Student: The target is transcription elongation factor 1 homolog: MGKRKSSSKKPTGSKRPPPLDTVFTCLFCNHEKAVSCKIDEKARIGYLSCKICGQKFSADTNPLDQPIDVYSLWIDACEDVANEQER

The starting nanobody, numbered sequentially, is: EVQLVESGGGLVKPGGSLRLSCAASGFTISTYSMAWFRQAPGKEREFVSAILDDGSTNYVDSVKGRFTISRDNAKNSLYLQMNSLRAEDTAVYYCAAWRFSLSSNRILKYWGQGTLVTVSS

Predicted complex (target, then binder):
């Protein structure tokens, strides 16, 4: 009751939720909605590309994976490189 | 050791030109995608231009027609020709290189230290 005065936490019920996101912010060029992720269900391969800087990535996927999971795999791969670049 | 060293920054008047260079050592640029980024004071680093490992190029809209990215594999160097410079182009310009290694499932990414470009009358 007392702490729920903030209306910014509760999304308004009148606004239709957006479609499931398959585009994300690129970690290389920092453009919003620049990275597209898709999954080839038959091959079980996820693909990622950035339409601005051209970054590309691919990884094997599990049957329940979604485009956001491909994005998460890409983030993990980027973190490993960042650790090696530590100086 | 891997290094990217930018040069060619300086003070230039609006409408002027500069050519930035990025010398790479410790790796061969021909198999990497490379890019220029810039960061103005108080702003986030933003993408300027890229040249990919297949030779294709990309530019942010605000520099299209004014900036040209190129590389010289024999000199192991990346370039950015900047023409018709504007005050909004004032920033520290960074060189970057990256490649996805399928054998290690990792993205190799390197950054330079930056070169300052100031466009002021």
């Amino acid at each position: 009751m007392g702490k729920r005065k903030s209306s910014s936490k509760k999304p308004t019920g009148s606004k239709r939720p957006p479609p499931l996101d398959t585009v994300f912010t690129c970690l290389f060029c920092n453009h919003e909605k620049a990275v597209s992720c898709k999954i080839d269900e038959k091959a079980r391969i996820g693909y990622l590309s950035c339409k601005i800087c051209g970054q590309k990535f691919s990884a094997d996927t599990n049957p329940l994976d979604q485009p956001i999971d491909v994005y998460s795999l890409w983030i993990d791969a980027c973190e490993d490189v960042a650790n090696e670049q530590e100086r | 050791e891997v290094q990217l060293v930018e040069s060619g920054g300086g003070l230039v008047k609006p409408g002027g030109s500069l050519r930035l260079s990025c010398a790479a050592s410790g790796f061969t640029i021909s198999t990497y995608s490379m890019a220029w980024f810039r960061q103005a004071p108080g702003k986030e680093r933003e993408f300027v231009s890229a040249i990919l490992d297949d030779g294709s190029t990309n530019y942010v809209d605000s520099v299209k027609g004014r900036f040209t990215i190129s590389r010289d594999n024999a000199k192991n160097s990346l370039y950015l020709q900047m023409n018709s410079l504007r005050a909004e182009d004032t920033a520290v310009y960074y060189c970057a290189a990256w490649r996805f290694s399928l054998s290690s499932n990792r993205i190799l990414k390197y950054w330079g230290q930056g070169t300052l470009v100031t466009v002021s009358s």

Tutor: Every structure and outcome here is a computed prediction, untested by experiment.

Student: Say whether K109->L, in the binder's CDR3, hurts or helps binding. The starting design has no reliable placement, so K109 has no contacts to describe.

Tutor: It helps predicted binding greatly and becomes the running best. L109 rests against target F28 and V81, and its backbone hydrogen-bonds to target Q85. That greasy patch probably suits leucine better than a charge.

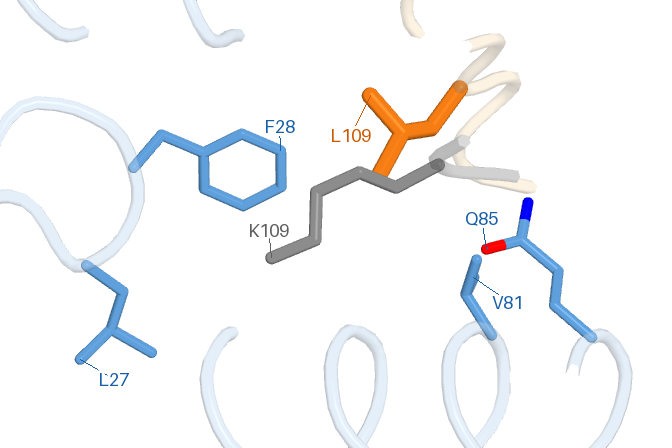
K109->L beside target F28, V81 and Q85, with the old side chain gray, the new one orange and target residues blue. Here and below, any dashes link polar atoms that lie close in one sampled model; the text goes by what most predictions agree on, which may be fewer bonds.

Student: I'm thinking about L52->E/D53->E in CDR2. L52 touches target C53 and G54, and D53 forms a salt bridge with target K56. Worth it?

Tutor: Probably not; binding is predicted to fall sharply. The binder no longer docks convincingly, perhaps because a charge replaces a nonpolar contact, though either change could be responsible.

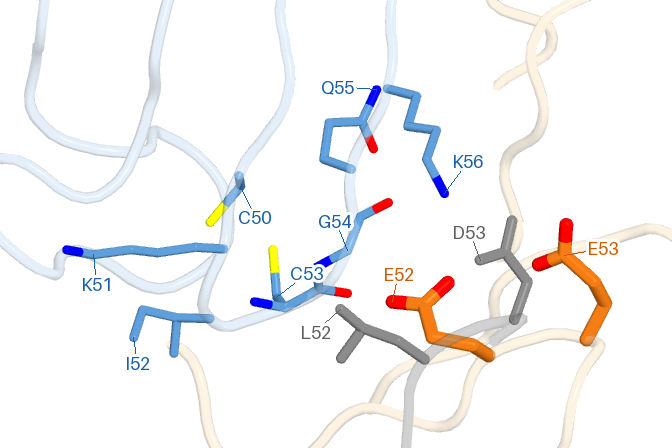
L52->E/D53->E near target C53, G54 and K56.

Student: Would F100->W/L102->E in CDR3 be a gain or a loss? F100 lies along target strand residues K56, F57 and S58, while L102 grazes S58.

Tutor: A predicted loss. W100 keeps the same partners and E102 has no stable contact, which hardly explains the drop.

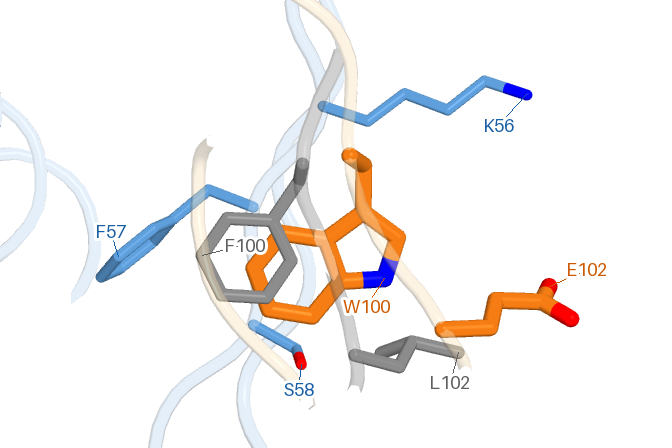
F100->W/L102->E beside target K56, F57 and S58.

Student: Tell me whether L52->K/N105->W hurts or helps. L52 meets target C53 and G54; N105, in CDR3, brushes target S58.

Tutor: It hurts predicted binding badly, leaving no dependable placement. A charge at binder position 52 is again a suspect, but this step doesn't isolate it.

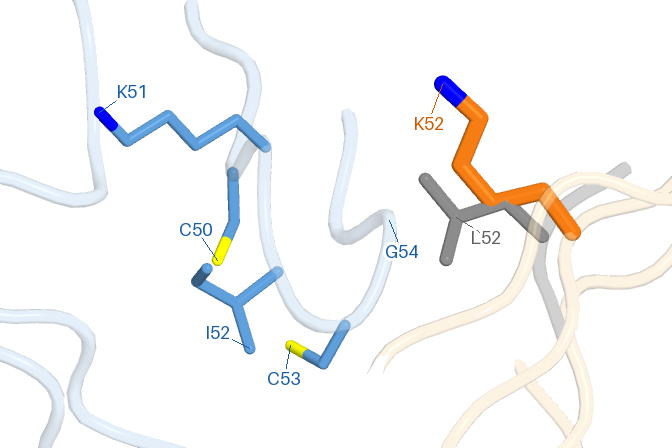
L52->K overlaid on the earlier design's pose, near target I52, C53 and G54.

Student: Is S33->N/W98->Y worth it? S33, in CDR1, touches target G54. W98, in CDR3, covers target C53, G54 and Q55 and hydrogen-bonds to C53's backbone.

Tutor: Probably, yes. A gain is predicted, and both changes join the running best. N33 adds a hydrogen bond to target G54's backbone, while Y98 keeps the bond to target C53 and reaches F28. Binder W111 also meets target F28. These additions may outweigh losing binder D53's salt bridge and the contacts of binder F37 and I107 with target C29 and C78, respectively.

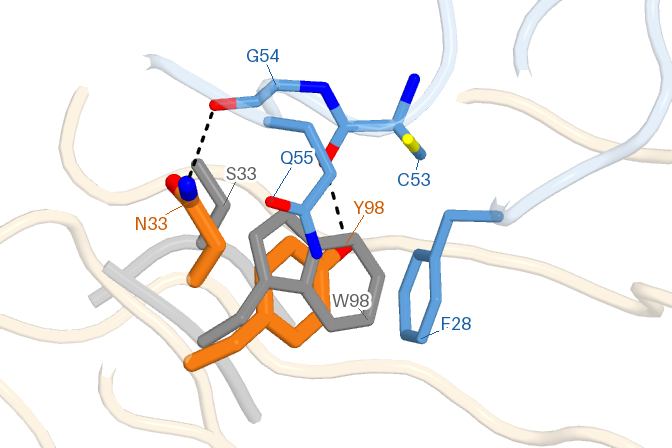
S33->N/W98->Y among target F28, C53, G54 and Q55.

Student: Would Y98->T/R106->Y be a gain or a loss? Y98 sits against target F28, C53 and Q55; R106, in CDR3, just reaches target E84.

Tutor: A large predicted loss, with no convincing complex. Threonine is probably too short to replace the ring, though R106->Y may contribute.

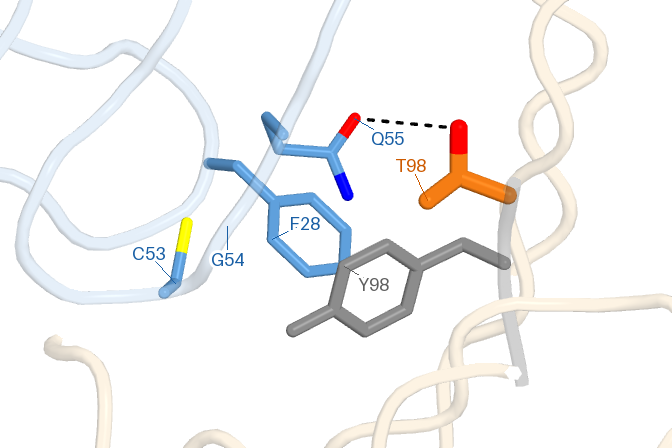
Y98->T beside target F28, C53 and Q55.

Student: Say whether Y98->F alone hurts or helps, given tyrosine's hydrogen bond to target C53.

Tutor: It hurts modelled binding severely, and the placement becomes uncertain. Phenylalanine lacks only the hydroxyl, so that bond appears to matter greatly.

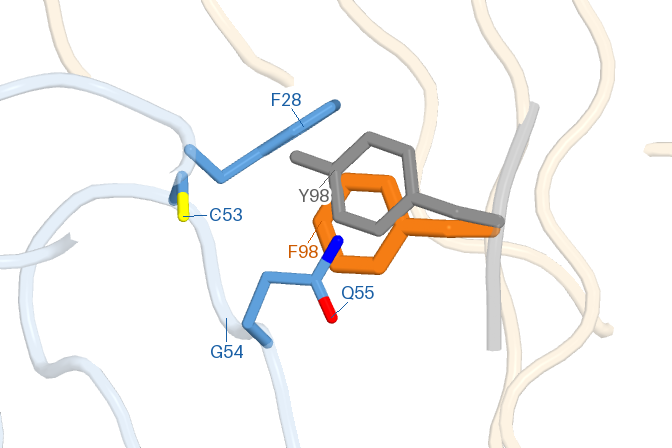
Y98->F overlaid on the earlier design's pose, beside target F28, C53 and Q55.

Student: How about Y98->V, at that same spot against target F28, C53 and Q55? Worth it?

Tutor: Probably not; expected binding drops steeply. No reliable complex emerges, plausibly because valine offers neither the ring nor a side-chain hydrogen bond.

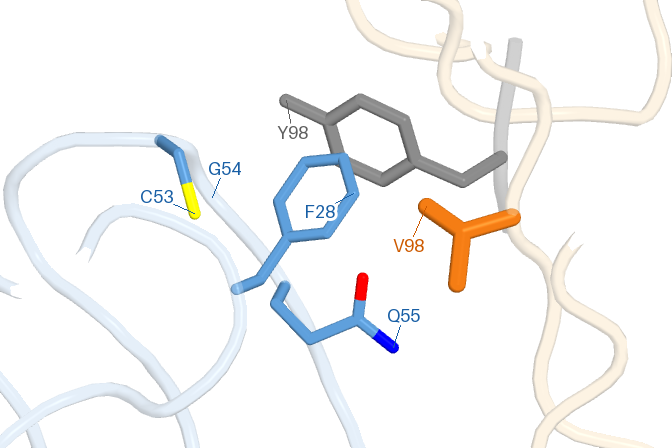
Y98->V near target F28, C53 and Q55.

Student: Would L102->E/N105->G be a gain or a loss? Both old residues only skim target S58.

Tutor: A predicted gain, carried into the running best. E102 still skims target S58, and G105 has no lasting contact. The contacts don't explain this; glycine might let the loop bend more comfortably.

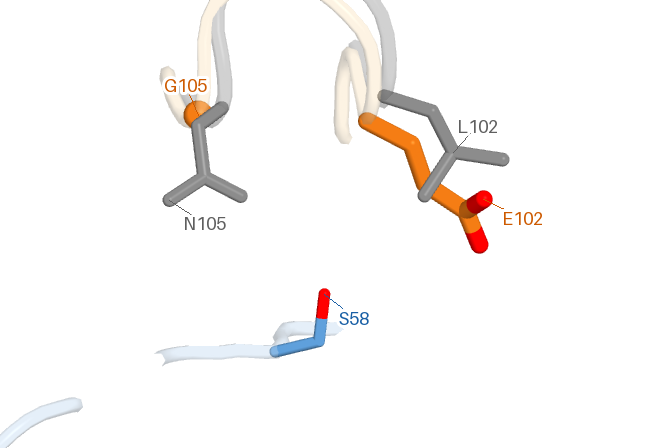
L102->E/N105->G beside target S58.

Student: Does Y98->W/S101->R hurt or help? Y98 touches target F28, C53 and Q55, while S101, in CDR3, has no regular partner.

Tutor: It hurts predicted binding greatly. W98 bonds to target C53's backbone, but both it and binder W111 miss target F28, and R101 finds no partner. Losing F28 may matter, though tryptophan is tolerated in earlier steps and the arginine could share the blame.

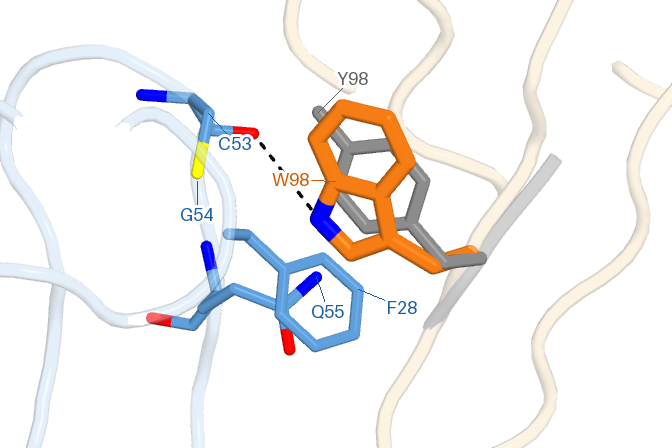
Y98->W among target F28, C53, G54 and Q55.

Student: I'm considering L52->I/Y98->I. Both old residues touch target C53, with L52 also on target G54 and Y98 on target F28 and Q55. Worth it?

Tutor: Probably not; binding is predicted to fall a long way, with no settled docking. Losing tyrosine could suffice, so this says little about isoleucine at binder position 52.

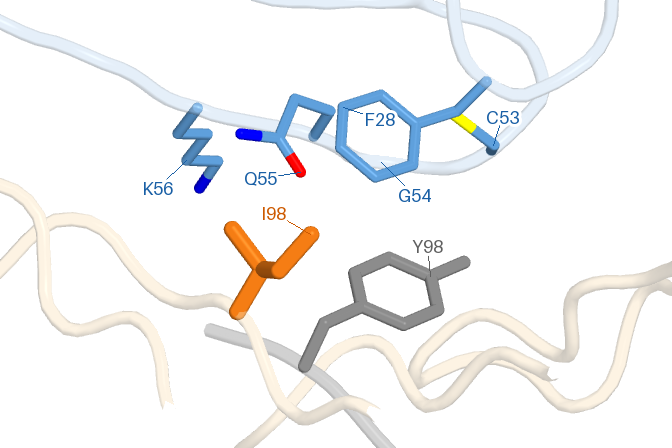
Y98->I beside target F28, C53 and Q55.

Student: Would F100->W alone, where phenylalanine lines target K56, F57 and S58, be a gain or a loss?

Tutor: Neither one, as modelled, so the running best keeps F100. W100 touches the same residues, while binder I107 trades target F57 for C78. Either aromatic ring seems to suit this strand.

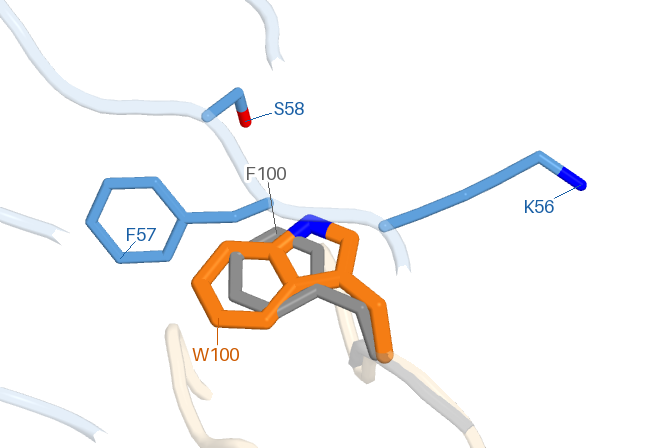
F100->W along target K56, F57 and S58.

Student: Say whether N58->Y/R106->K hurts or helps. N58, in CDR2, touches target I52 and hydrogen-bonds to its backbone; R106 now has a salt bridge with target E84.

Tutor: It hurts predicted binding badly. The binder shifts, putting Y58 against target I52, C53 and G54, and K106 against target A77. Both polar links go, as do binder N33's bond to target G54 and the packing of binder L52 and Y98 against target C53. The bulky tyrosine may displace its neighbours, but neither change is isolated.

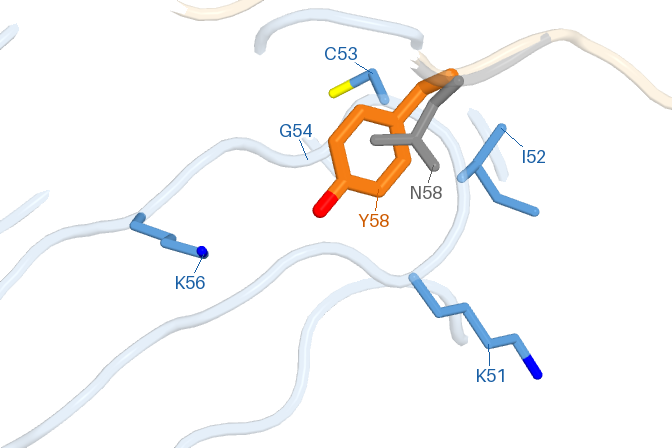
N58->Y near target I52, C53 and G54, with the old binder overlaid on the new pose.

Student: Is L52->Y/R106->N worth it? L52 rests on target C53 and G54, and R106 pairs with target E84.

Tutor: Probably not; a steep fall is predicted, without a trustworthy placement. Tyrosine may crowd the site, and asparagine cannot form the salt bridge.

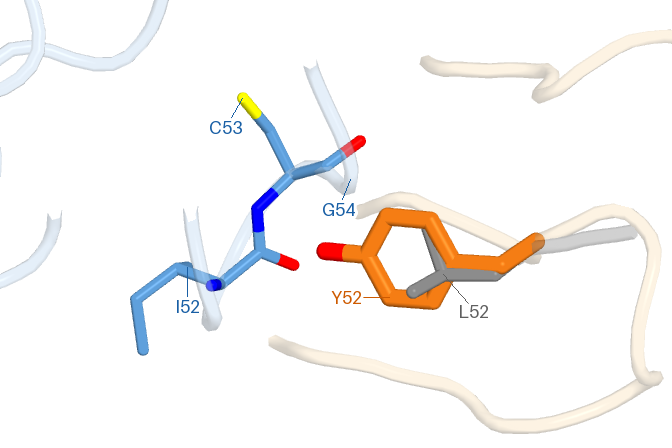
L52->Y overlaid on the earlier design's pose, near target I52, C53 and G54.

Student: Would I107->L in CDR3 be a gain or a loss? I107 nestles among target F57, A77 and V81.

Tutor: Neither is predicted, so I107 stays. Leucine keeps target F57 and A77 and exchanges V81 for W74 and C78. This largely helical, nonpolar surface apparently accepts either shape.

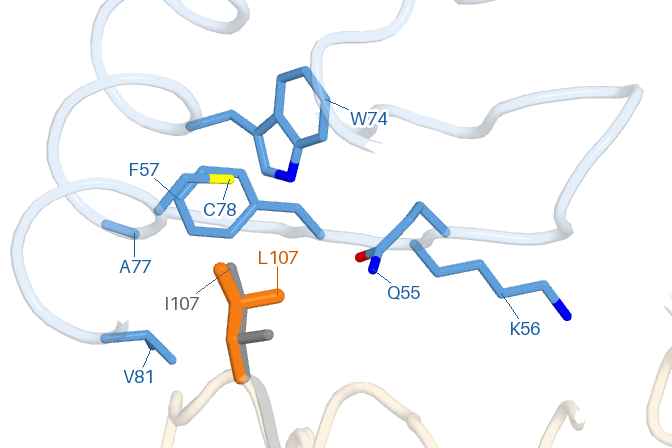
I107->L among target F57, W74, A77, C78 and V81.

Student: Does Y98->R hurt or help, where tyrosine meets target F28, C53 and Q55?

Tutor: It hurts expected binding severely, and no clear docking remains. Arginine can donate hydrogen bonds, but its flexible, charged side chain probably substitutes poorly for a ring.

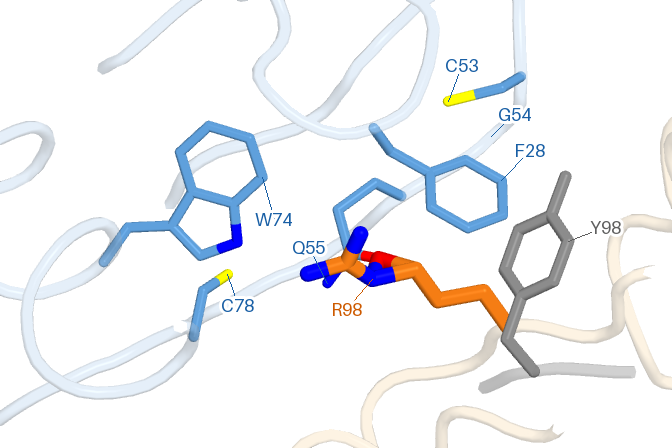
Y98->R near target F28, C53, Q55 and W74.

Student: I'm thinking about I29->V in CDR1, where isoleucine has no consistent target contact. Worth it?

Tutor: Not for binding; little change is expected, and I29 stays. Valine has no consistent contact either, which probably explains it.

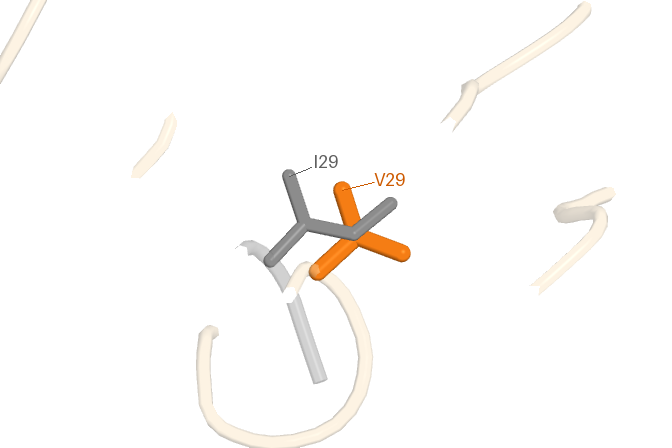
I29->V, with no target residue close enough to draw.

Student: Would L52->N alone, replacing the leucine against target C53 and G54, be a gain or a loss?

Tutor: A large predicted loss, with no reliable placement. Asparagine is near leucine's size but polar, suggesting that this site needs nonpolar contact.

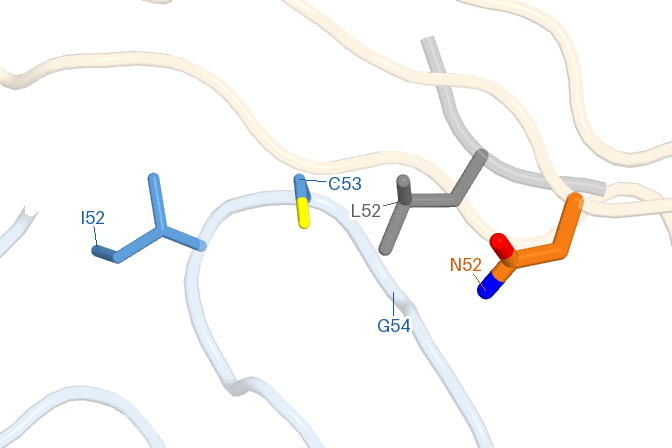
L52->N beside target I52, C53 and G54.

Student: Which design comes out best overall?

Tutor: The one carrying S33->N/W98->Y/L102->E/N105->G/K109->L, with a confidently modelled interface and far better predicted binding than the start: EVQLVESGGGLVKPGGSLRLSCAASGFTISTYNMAWFRQAPGKEREFVSAILDDGSTNYVDSVKGRFTISRDNAKNSLYLQMNSLRAEDTAVYYCAAYRFSESSGRILLYWGQGTLVTVSS

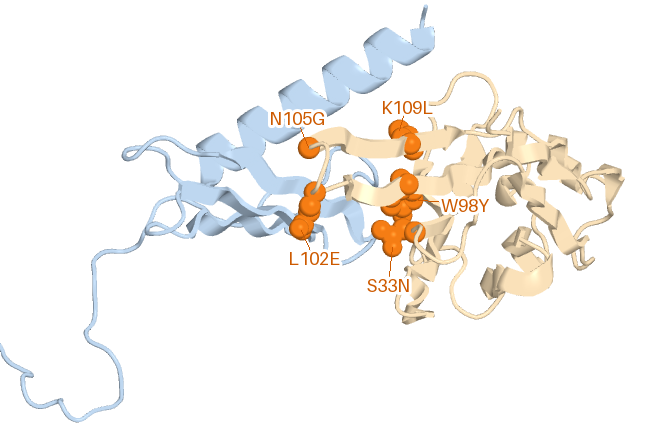
The whole final complex, with the target pale blue, the binder pale orange and side chains that differ from the start as orange spheres.

Student: So what does this target want from a binder?

Tutor: The predictions favor nonpolar cover for target F28, F57 and the helix around V81: leucine at binder position 109, isoleucine or leucine at 107, and an aromatic ring at 100. Framework F37 and W111 add to the cover on target F28, while framework F47 meets target C29, H31 and I52.

They also favor leucine at binder position 52, with binder N58, Y98 and N33 hydrogen-bonding to the backbone of target I52, C53 and G54, respectively. Binder R106 pairs with target E84, though its contribution is never isolated.

They argue against lysine at binder position 109, polar or charged side chains at 52, and replacing Y98, which seems to need both its ring and its hydroxyl.